# Recognition of a RelE/ParE family toxin by an antibody Fv

The target was a bacterial type II toxin-antitoxin system toxin of the RelE/ParE family: MRERRVVFAPEAAEDLVGLYDWIAQQASPSVAMAYLERVEAFCLRLRIGSERGHLRADIRPGLRIIGFERRLTIAFVVGEDAVTILRVFAAGRNWEQSL

The starting binder was an antibody Fv: VH: EVQLVESGGGLVQPGGSLRLSCAASGFTFSSYNMNWVRQAPGKGLEWVGQIKVKLDSYTTHYAESVKGRFTISRDDSKNSLYLQMNSLKTEDTAVYYCARSEQYLTNFEYWGQGTTVTVSS VL: DIVMTQTPLSLSVTPGQPASISCKSSQSFKFDFLKTLINWVLQKPGQSPQRLIYELSYRSSGVPDRFSGSGSGTDFTLKISRVEAEDVGVYYCMQNLKPPTFGQGTKLEIK

Backbone model:
């Protein structure tokens, strides 16, 4: 099975930091940390079997989307040596306009 | 071979304007976000701003030190990146580099040779 | 903005000896996904900057394996296991969470 690095674009990193801050405000820092750890672990599992999710080449060449716990939509691309996480959107958001 | 060549630098008075260009070759220019980075004489590197590709609506971002005074644009048909600098200050004196990021990233994979801007009375 | 603080600002090294450059961020990169935003740039005398290390620890093409990057939290390090004459120049750390920012630079000289 091909193994690839998982790298986060600055926009995805900002999305995740924003998600952390929002959950920490709405619940607690410990709840936010636990959730972000699960999101990160899910993204890192894409290093193997990277060509998952739904292709949305109609939006952007090579774009794939995959859901996380029906709460997030994760947008990514699969290159030769790396999977790049482009954005992380909250479920129900009209994310297509942002890609 | 990837090449980035800046031009348009020169001597300008405070309050003046100058337009820099960066000519790109050796890659599909329209597929890459492009950046300006500057270096004041004897000083370190400072990111100036970025322009994204057409798919990202050519969105621009700027360092706070230049916001409102500098405008980044691109012409994909001419493989060219531009920096319009208005209301120039002596603090803007620097060598200006254009830099290509890796696709989707801001990790300045390739740099041009730079063009010198001097803002002085 | 995240401030990147380098130490030392100047380093004089005998050829063949190791060198270590420290970079400290004003905000913690506590999550692994933030570490991929740490890079190192080298500017050799009279030349344009060049990417040296990306994604914390990956060497750019053509960079010798005597260069290594590491770190976590607020503390990041570039190590050169055996300094050679061609290594002279100014080394910058940078982070590319928005906006990108650079350290002040560390000038490496041969003693």
């Amino acid at each position: 099975m091909r193994e690839r690095r998982v790298v986060f674009a600055p926009e995805a990193a900002e999305d995740l930091v924003g998600l952390y801050d929002w959950i920490a405000q709405q619940a607690s820092p410990s709840v936010a940390m636990a959730y972000l750890e699960r999101v990160e672990a899910f993204c890192l599992r894409l290093r193997i079997g990277s060509e998952r999710g739904h292709l949305r080449a109609d939006i952007r060449p090579g774009l794939r989307i995959i859901g996380f716990e029906r709460r997030l939509t994760i947008a990514f691309v699969v290159g030769e040596d790396a999977v790049t996480i482009l954005r992380v959107f909250a479920a129900g958001r009209n994310w297509e306009q942002s890609l | 071979e990837v090449q980035l060549v800046e031009s348009g630098g020169g001597l300008v008075q405070p309050g003046g304007s100058l337009r820099l260009s960066c000519a790109a070759s050796g890659f599909t220019f329209s597929s890459y976000n492009m950046n300006w980075v500057r270096q004041a004489p004897g000083k370190g590197l400072e990111w100036v701003g970025q322009i994204k590709v057409k798919l990202d609506s050519y969105t621009t971002h700027y360092a706070e030190s230049v916001k409102g005074r500098f405008t980044i644009s691109r012409d994909d048909s001419k493989n060219s990146l531009y920096l319009q600098m208005n209301s120039l200050k002596t603090e803007d004196t620097a060598v200006y580099y254009c830099a290509r990021s890796e696709q989707y990233l801001t990790n300045f994979e390739y740099w041009g040779q730079g063009t010198t801007v001097t803002v002085s009375s | 903005d995240i401030v990147m603080t380098q130490t030392p600002l100047s380093l004089s090294v005998t050829p063949g000896q190791p060198a270590s450059i420290s970079c400290k961020s004003s905000q913690s990169f506590k999550f692994d996904f933030l570490k991929t935003l740490i890079n190192w740039v080298l500017q050799k005398p009279g030349q344009s900057p060049q990417r040296l290390i990306y994604e914390l620890s990956y060497r750019s093409s053509g960079v010798p394996d005597r260069f290594s990057g590491s770190g976590s939290g607020t503390d990041f390090t570039l190590k050169i296991s055996r300094v050679e004459a061609e290594d002279v120049g100014v080394y910058y750390c940078m982070q590319n969470l928005k906006p990108p920012t650079f350290g002040q630079g560390t000038k490496l000289e041969i003693k």

The site spanned a helical face, neighbouring strands and a loop bearing Arg60. Light CDR-L1 lay across target Phe8, Leu16, Leu36 and Glu40, and CDR-L3 met the helix running through Pro10, Glu11 and Glu14. Heavy CDR-H3 covered the strand residues Val7, Val77 and Leu86, while CDR-H2 and CDR-L2 supplied salt bridges.

Binder residues are marked heavy or light, and unmarked residues belong to the target. Numbering is sequential along each chain. All structures and outcomes were computed, and none was confirmed by experiment. Each candidate was made from, and compared with, the best design so far, called the parent.

## The strands and the surroundings of Glu40

After heavy Y104F, predicted binding moved neither up nor down. Heavy Tyr104 had rested against Arg60, Val77 and Leu86, and phenylalanine kept the same neighbours. The ring apparently sufficed for this contact, with little owed to the hydroxyl. The parent kept its tyrosine.

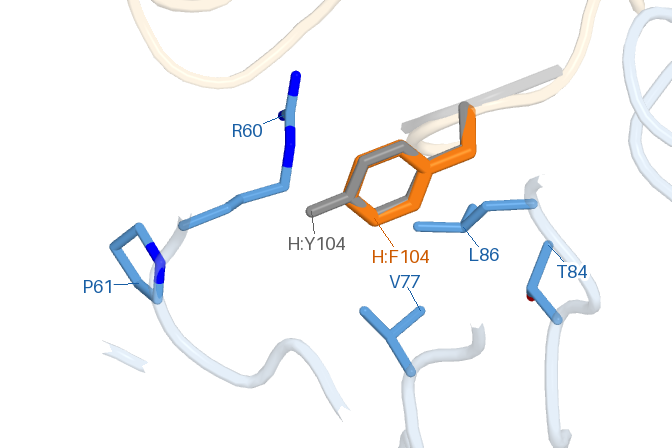
Heavy Y104F beside Arg60, Val77 and Leu86, with the old side chain in gray, the new one in orange and target residues in blue. Only one of the repeated predictions is pictured each time, with dashes for its possible hydrogen bonds; a bond that most other predictions lack is treated as absent in the text.

With light D32Y, modelled binding was better than the parent's. Light Asp32 had made a backbone hydrogen bond to Glu40 while holding its own negative charge near that carboxylate. Tyrosine kept the bond, settled against Phe8, Glu40 and Leu44, and hydrogen-bonded to the backbone of Val6. Relief of repulsion and the added contact may both have helped. This candidate became the parent.

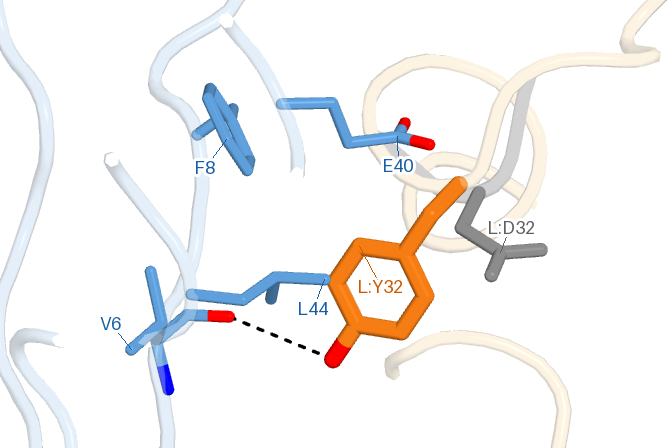
Light D32Y among Val6, Phe8, Glu40 and Leu44.

## The Pro10 helix and the Arg60 loop

The candidate bearing light N96M was predicted to engage the target about as tightly as the parent. Light Asn96 had only grazed Pro10, and methionine did no more, despite its longer, less polar side chain. Elsewhere, heavy Tyr104 exchanged its contact with Arg60 for one with Thr84. The change was set aside.

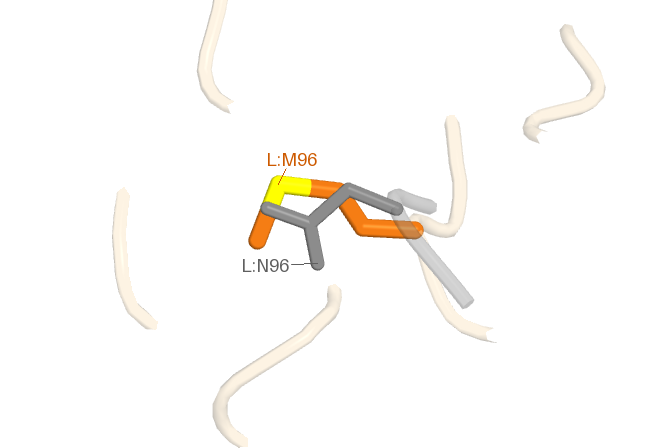
Light N96M, with no target residue near enough to be drawn.

The light L97F change left computed affinity essentially intact. Light Leu97 had lain against Ala13 and Glu14, and phenylalanine extended that contact to Val17. Heavy Leu105 also met Ala9, and light Lys98 formed a salt bridge with Glu14. These additions brought no evident advantage, so leucine stayed.

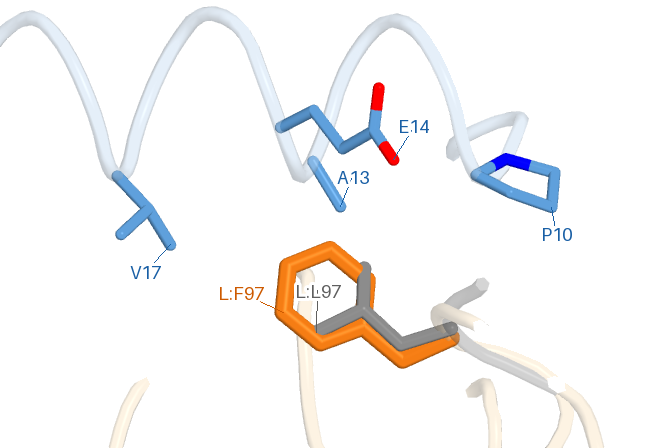
Light L97F alongside Pro10, Ala13, Glu14 and Val17.

The predicted affinity of the heavy L55D candidate came out even with the parent's. Heavy Leu55 had leaned on Arg60, whereas aspartate made a backbone hydrogen bond to it, and heavy Tyr104 gained a hydrogen bond to the same arginine. The new carboxylate formed no salt bridge. Polar contact seemed simply to replace nonpolar contact, and the change was not kept.

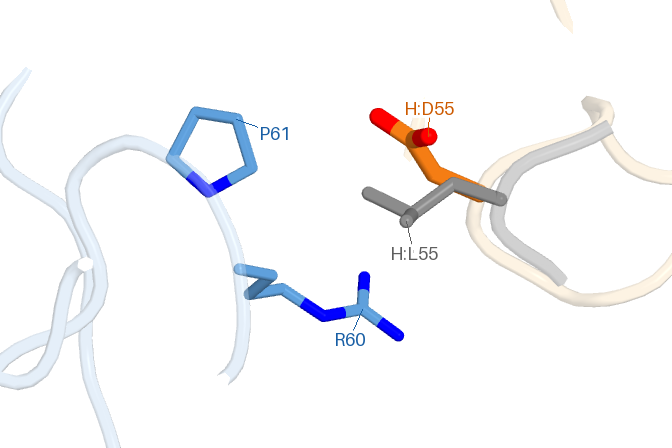
Heavy L55D next to Arg60 and Pro61.

In the model, heavy L105Y shifted binding in neither direction. Heavy Leu105 had touched Val7, and tyrosine reached Pro10 as well. Meanwhile light Glu55 lost its contact with Val7, and heavy Tyr104 traded Arg60 for Thr84. The larger residue may merely have redistributed contact, and the parent stood.

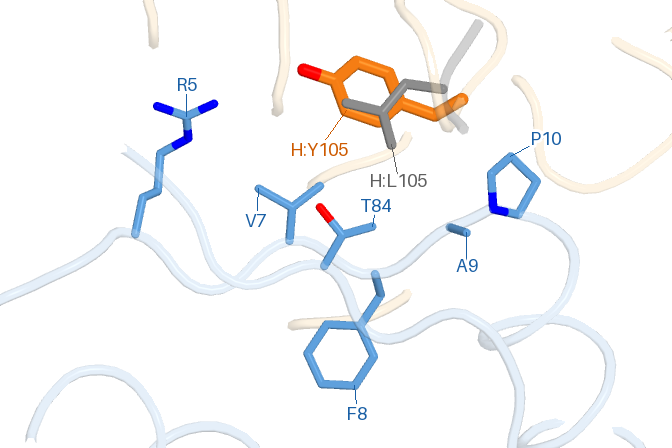
Heavy L105Y near Val7, Ala9, Pro10 and Thr84.

## The hollow lined by Phe8, Leu16 and Leu36

Predicted binding after light F33K was worse than the parent's. Light Phe33 had nestled among Phe8, Ala13, Leu16, Leu36 and Glu40, with a backbone hydrogen bond to Glu40. Lysine lost that bond and lay against Glu40 alone. Its neighbour, light Tyr32, lost its bond to Val6 and its packing against Phe8 and Glu40, although light Lys98 gained contact with Pro10. A charged amine is costly to bury and probably suited this largely nonpolar hollow poorly. The change was dropped.

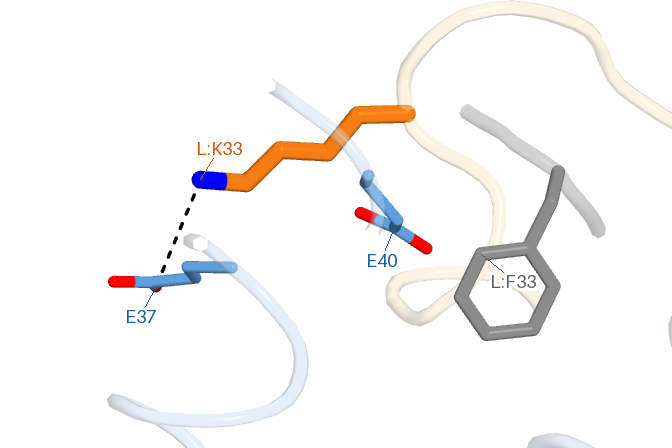
Light F33K near Glu37 and Glu40, with the old binder laid onto the new pose.

The candidate carrying light F33P was expected to hold the target less tightly than the parent. Proline still touched Phe8, Leu16 and Glu40, but gave up Ala13, Leu36 and the backbone hydrogen bond. Light Phe31 also parted from Tyr20, and light Tyr32 from Val6. Proline is short, lacks an amide hydrogen and restricts the backbone, any of which could have mattered. It too was discarded.

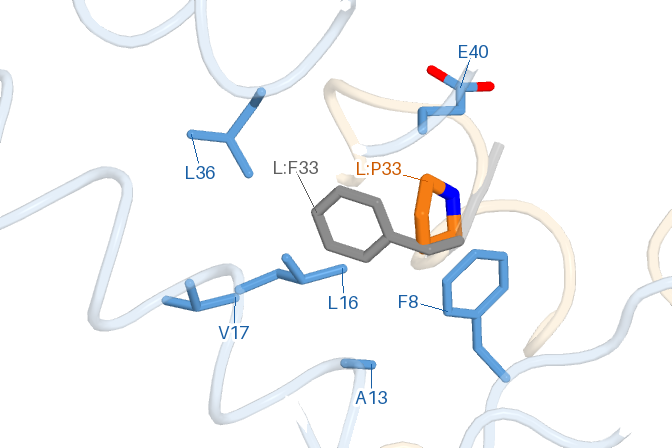
Light F33P among Phe8, Ala13, Leu16, Leu36 and Glu40.

The light F33M change compromised predicted affinity. Methionine preserved the backbone bond and the contacts with Phe8, Leu16 and Glu40, but missed Ala13 and Leu36. Light Leu34 picked up Ala13, while light Tyr32 lost Val6 and Phe8. Hydrophobicity and an intact backbone bond thus appeared insufficient. Lysine, proline and methionine all left part of the hollow untouched and disturbed light Tyr32, suggesting that the phenyl ring both filled the space and steadied the loop. Phenylalanine was retained.

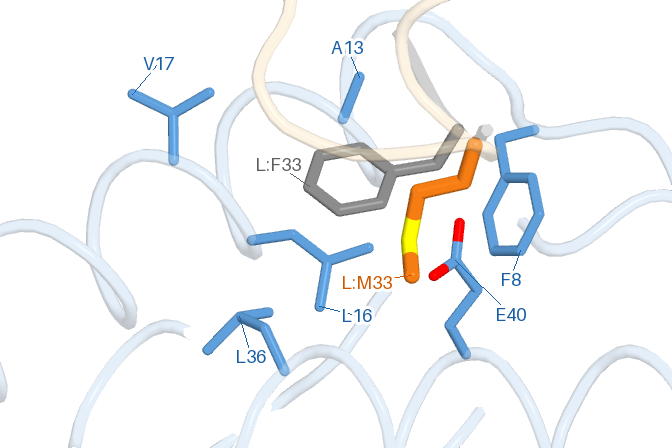
Light F33M surrounded by Phe8, Ala13, Leu16, Leu36 and Glu40.

## The stretch from Val6 to Pro10

Set against the parent, the heavy T106V candidate came out level in computed affinity. Heavy Thr106 had only brushed Pro10, as did the similarly shaped valine. Exchanging a hydroxyl for a methyl group presumably mattered little at so marginal a contact, and threonine remained.

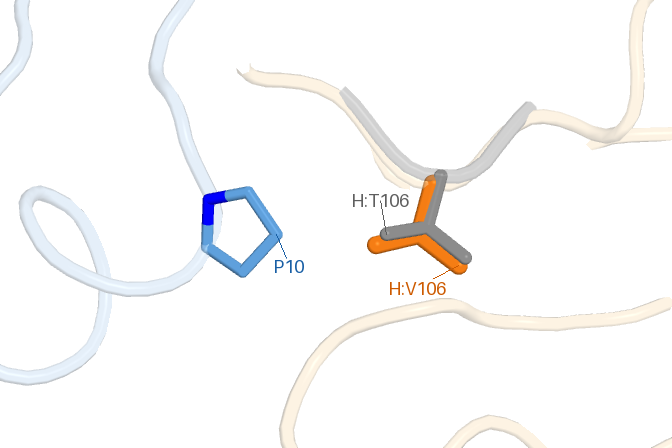
Heavy T106V beside Pro10.

After light T36Q, modelled binding moved upward. In the parent, light Thr36 had no persistent contact with the target. Glutamine lay against Val7 and Phe8 and hydrogen-bonded to the backbones of Val6 and Phe8. Its longer reach and its amide, which can both donate and accept, plausibly suited the exposed backbone of this strand. Light Tyr32 gave up its own bond to Val6, and heavy Tyr104 left Arg60. The candidate, now light D32Y/T36Q, became the parent.

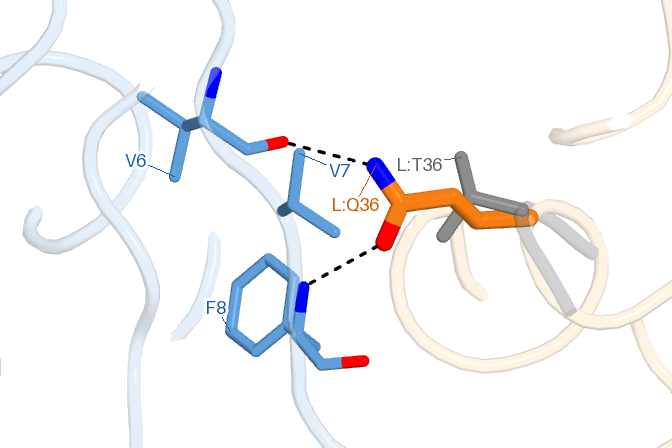
Light T36Q along Val6, Val7 and Phe8.

With light N96Y, predicted binding surpassed that of the new parent. Where light Asn96 had scarcely reached Pro10, tyrosine rested against it. Aromatic faces pair well with proline rings, which may explain a gain that methionine had not delivered, albeit in an earlier parent. The gain came even though light Tyr32 lost its packing against Glu40 and light Gln36 lost its contacts with Val6 and Val7. The change was carried forward.

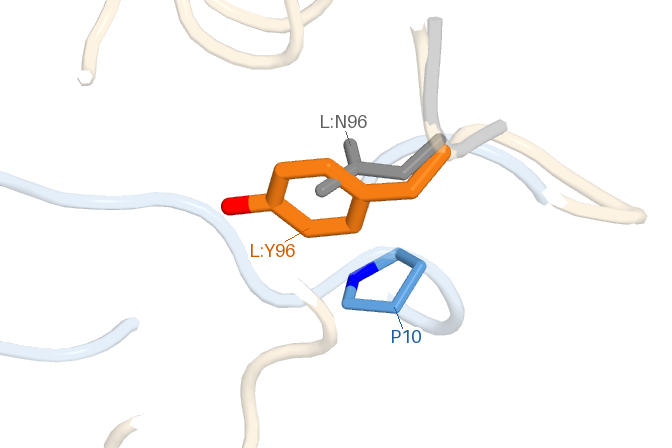
Light N96Y next to Pro10.

## The charged patches and the surface around Met33

The candidate bearing heavy L55Q was modelled as binding about as tightly as the parent. Glutamine kept leucine's contact with Arg60 and added a hydrogen bond to it. As with aspartate, a new polar interaction here brought no clear return, perhaps because water competes well for arginine. Leucine stayed in place.

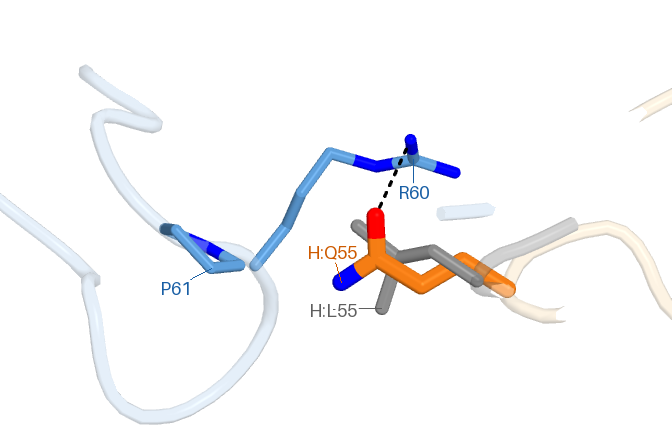
Heavy L55Q beside Arg60 and Pro61.

The light F31L change weakened computed affinity. Light Phe31 had spread across Tyr20, Met33, Leu36, Glu37 and Glu40, and leucine no longer reached Tyr20 or Glu37. Elsewhere, light Gln36 regained Val7, and light Glu55 packed against Arg5. The contact patch had shrunk, though that alone did not establish the cause. The parent was kept.

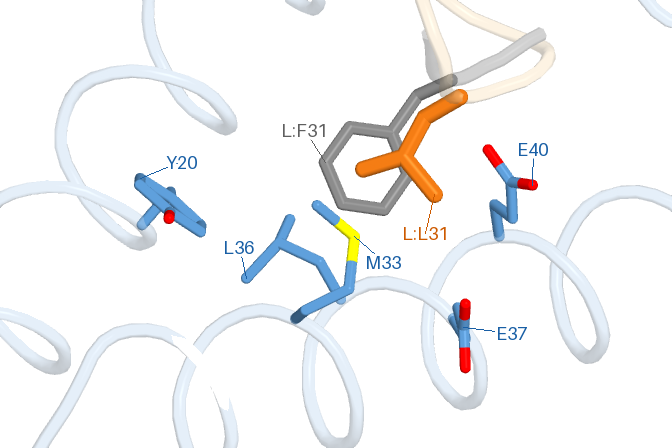
Light F31L facing Tyr20, Met33, Leu36, Glu37 and Glu40.

In predicted affinity, the light K98R candidate came out even with the parent. Light Lys98 had formed a salt bridge with Glu11 and lain against Glu14. Arginine did both and also bridged to Glu14. Either cation seemed adequate for this acidic patch, and lysine was retained.

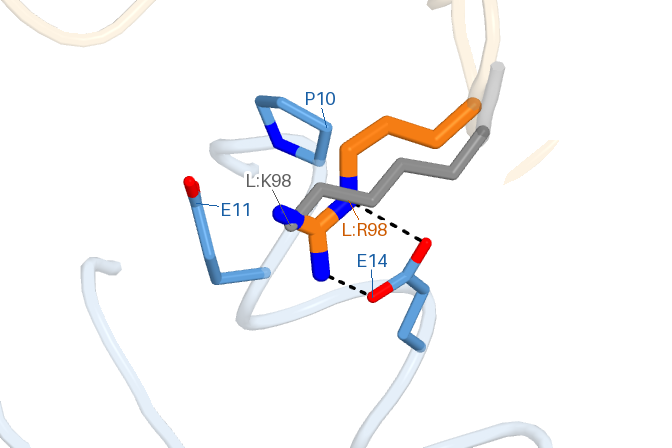
Light K98R near Pro10, Glu11 and Glu14.

After light F31S, modelled binding neither rose nor fell appreciably. Serine gave up the broad contact of light Phe31 and only skimmed Met33 and Glu40, while heavy Tyr104 moved from Thr84 back to Arg60. Serine surrendered more surface than leucine had, yet escaped its penalty, so the contacts did not explain the results at this position. The change was not adopted.

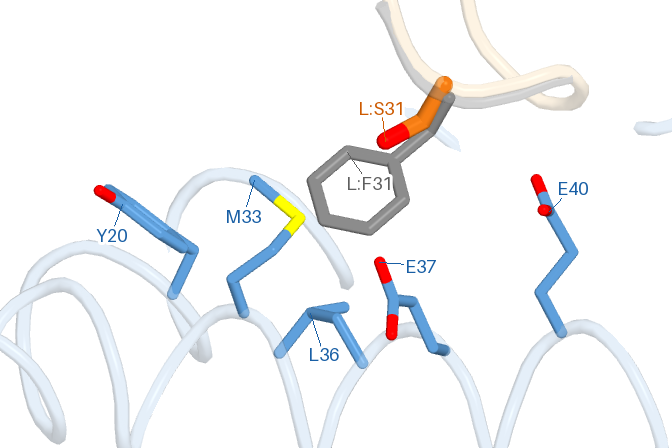
Light F31S opposite Tyr20, Met33, Leu36, Glu37 and Glu40.

## The interface as a whole

The best design was light D32Y/T36Q/N96Y, with the heavy chain unchanged. Its predicted binding was far better than that of the starting Fv, and its interface was modelled with confidence.

Its sequence was: VH: EVQLVESGGGLVQPGGSLRLSCAASGFTFSSYNMNWVRQAPGKGLEWVGQIKVKLDSYTTHYAESVKGRFTISRDDSKNSLYLQMNSLKTEDTAVYYCARSEQYLTNFEYWGQGTTVTVSS VL: DIVMTQTPLSLSVTPGQPASISCKSSQSFKFYFLKQLINWVLQKPGQSPQRLIYELSYRSSGVPDRFSGSGSGTDFTLKISRVEAEDVGVYYCMQYLKPPTFGQGTKLEIK

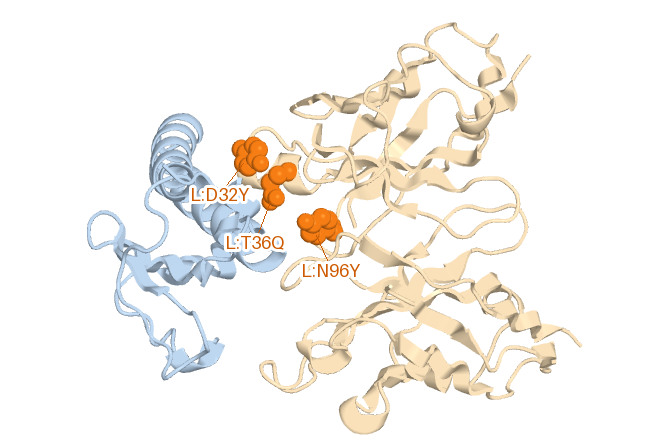
The whole final complex, with the target in pale blue, the binder in pale orange and the side chains that differ from the start as orange spheres.

The predictions favored a binder anchored through CDR-L1. Light position 33 called for phenylalanine in the hollow of Phe8, Ala13, Leu16 and Leu36. Light position 32 did better with tyrosine than with an acid beside Glu40, and light position 36 with a glutamine able to reach the backbone of Phe8. In CDR-L3, light position 96 profited from an aromatic ring against Pro10.

Around this core, heavy Lys52 and light Lys98 paired with Glu11, heavy Asp56 with Arg60, and light Glu55 with Arg5, although no candidate tested the removal of those charges. Heavy positions 55, 104, 105 and 106 and light positions 97 and 98 accepted the substitutions tried without predicted gain, even where contacts were added. The predictions argued against lysine, proline or methionine at light 33, aspartate at light 32, and leucine at light 31, a position that nevertheless tolerated serine.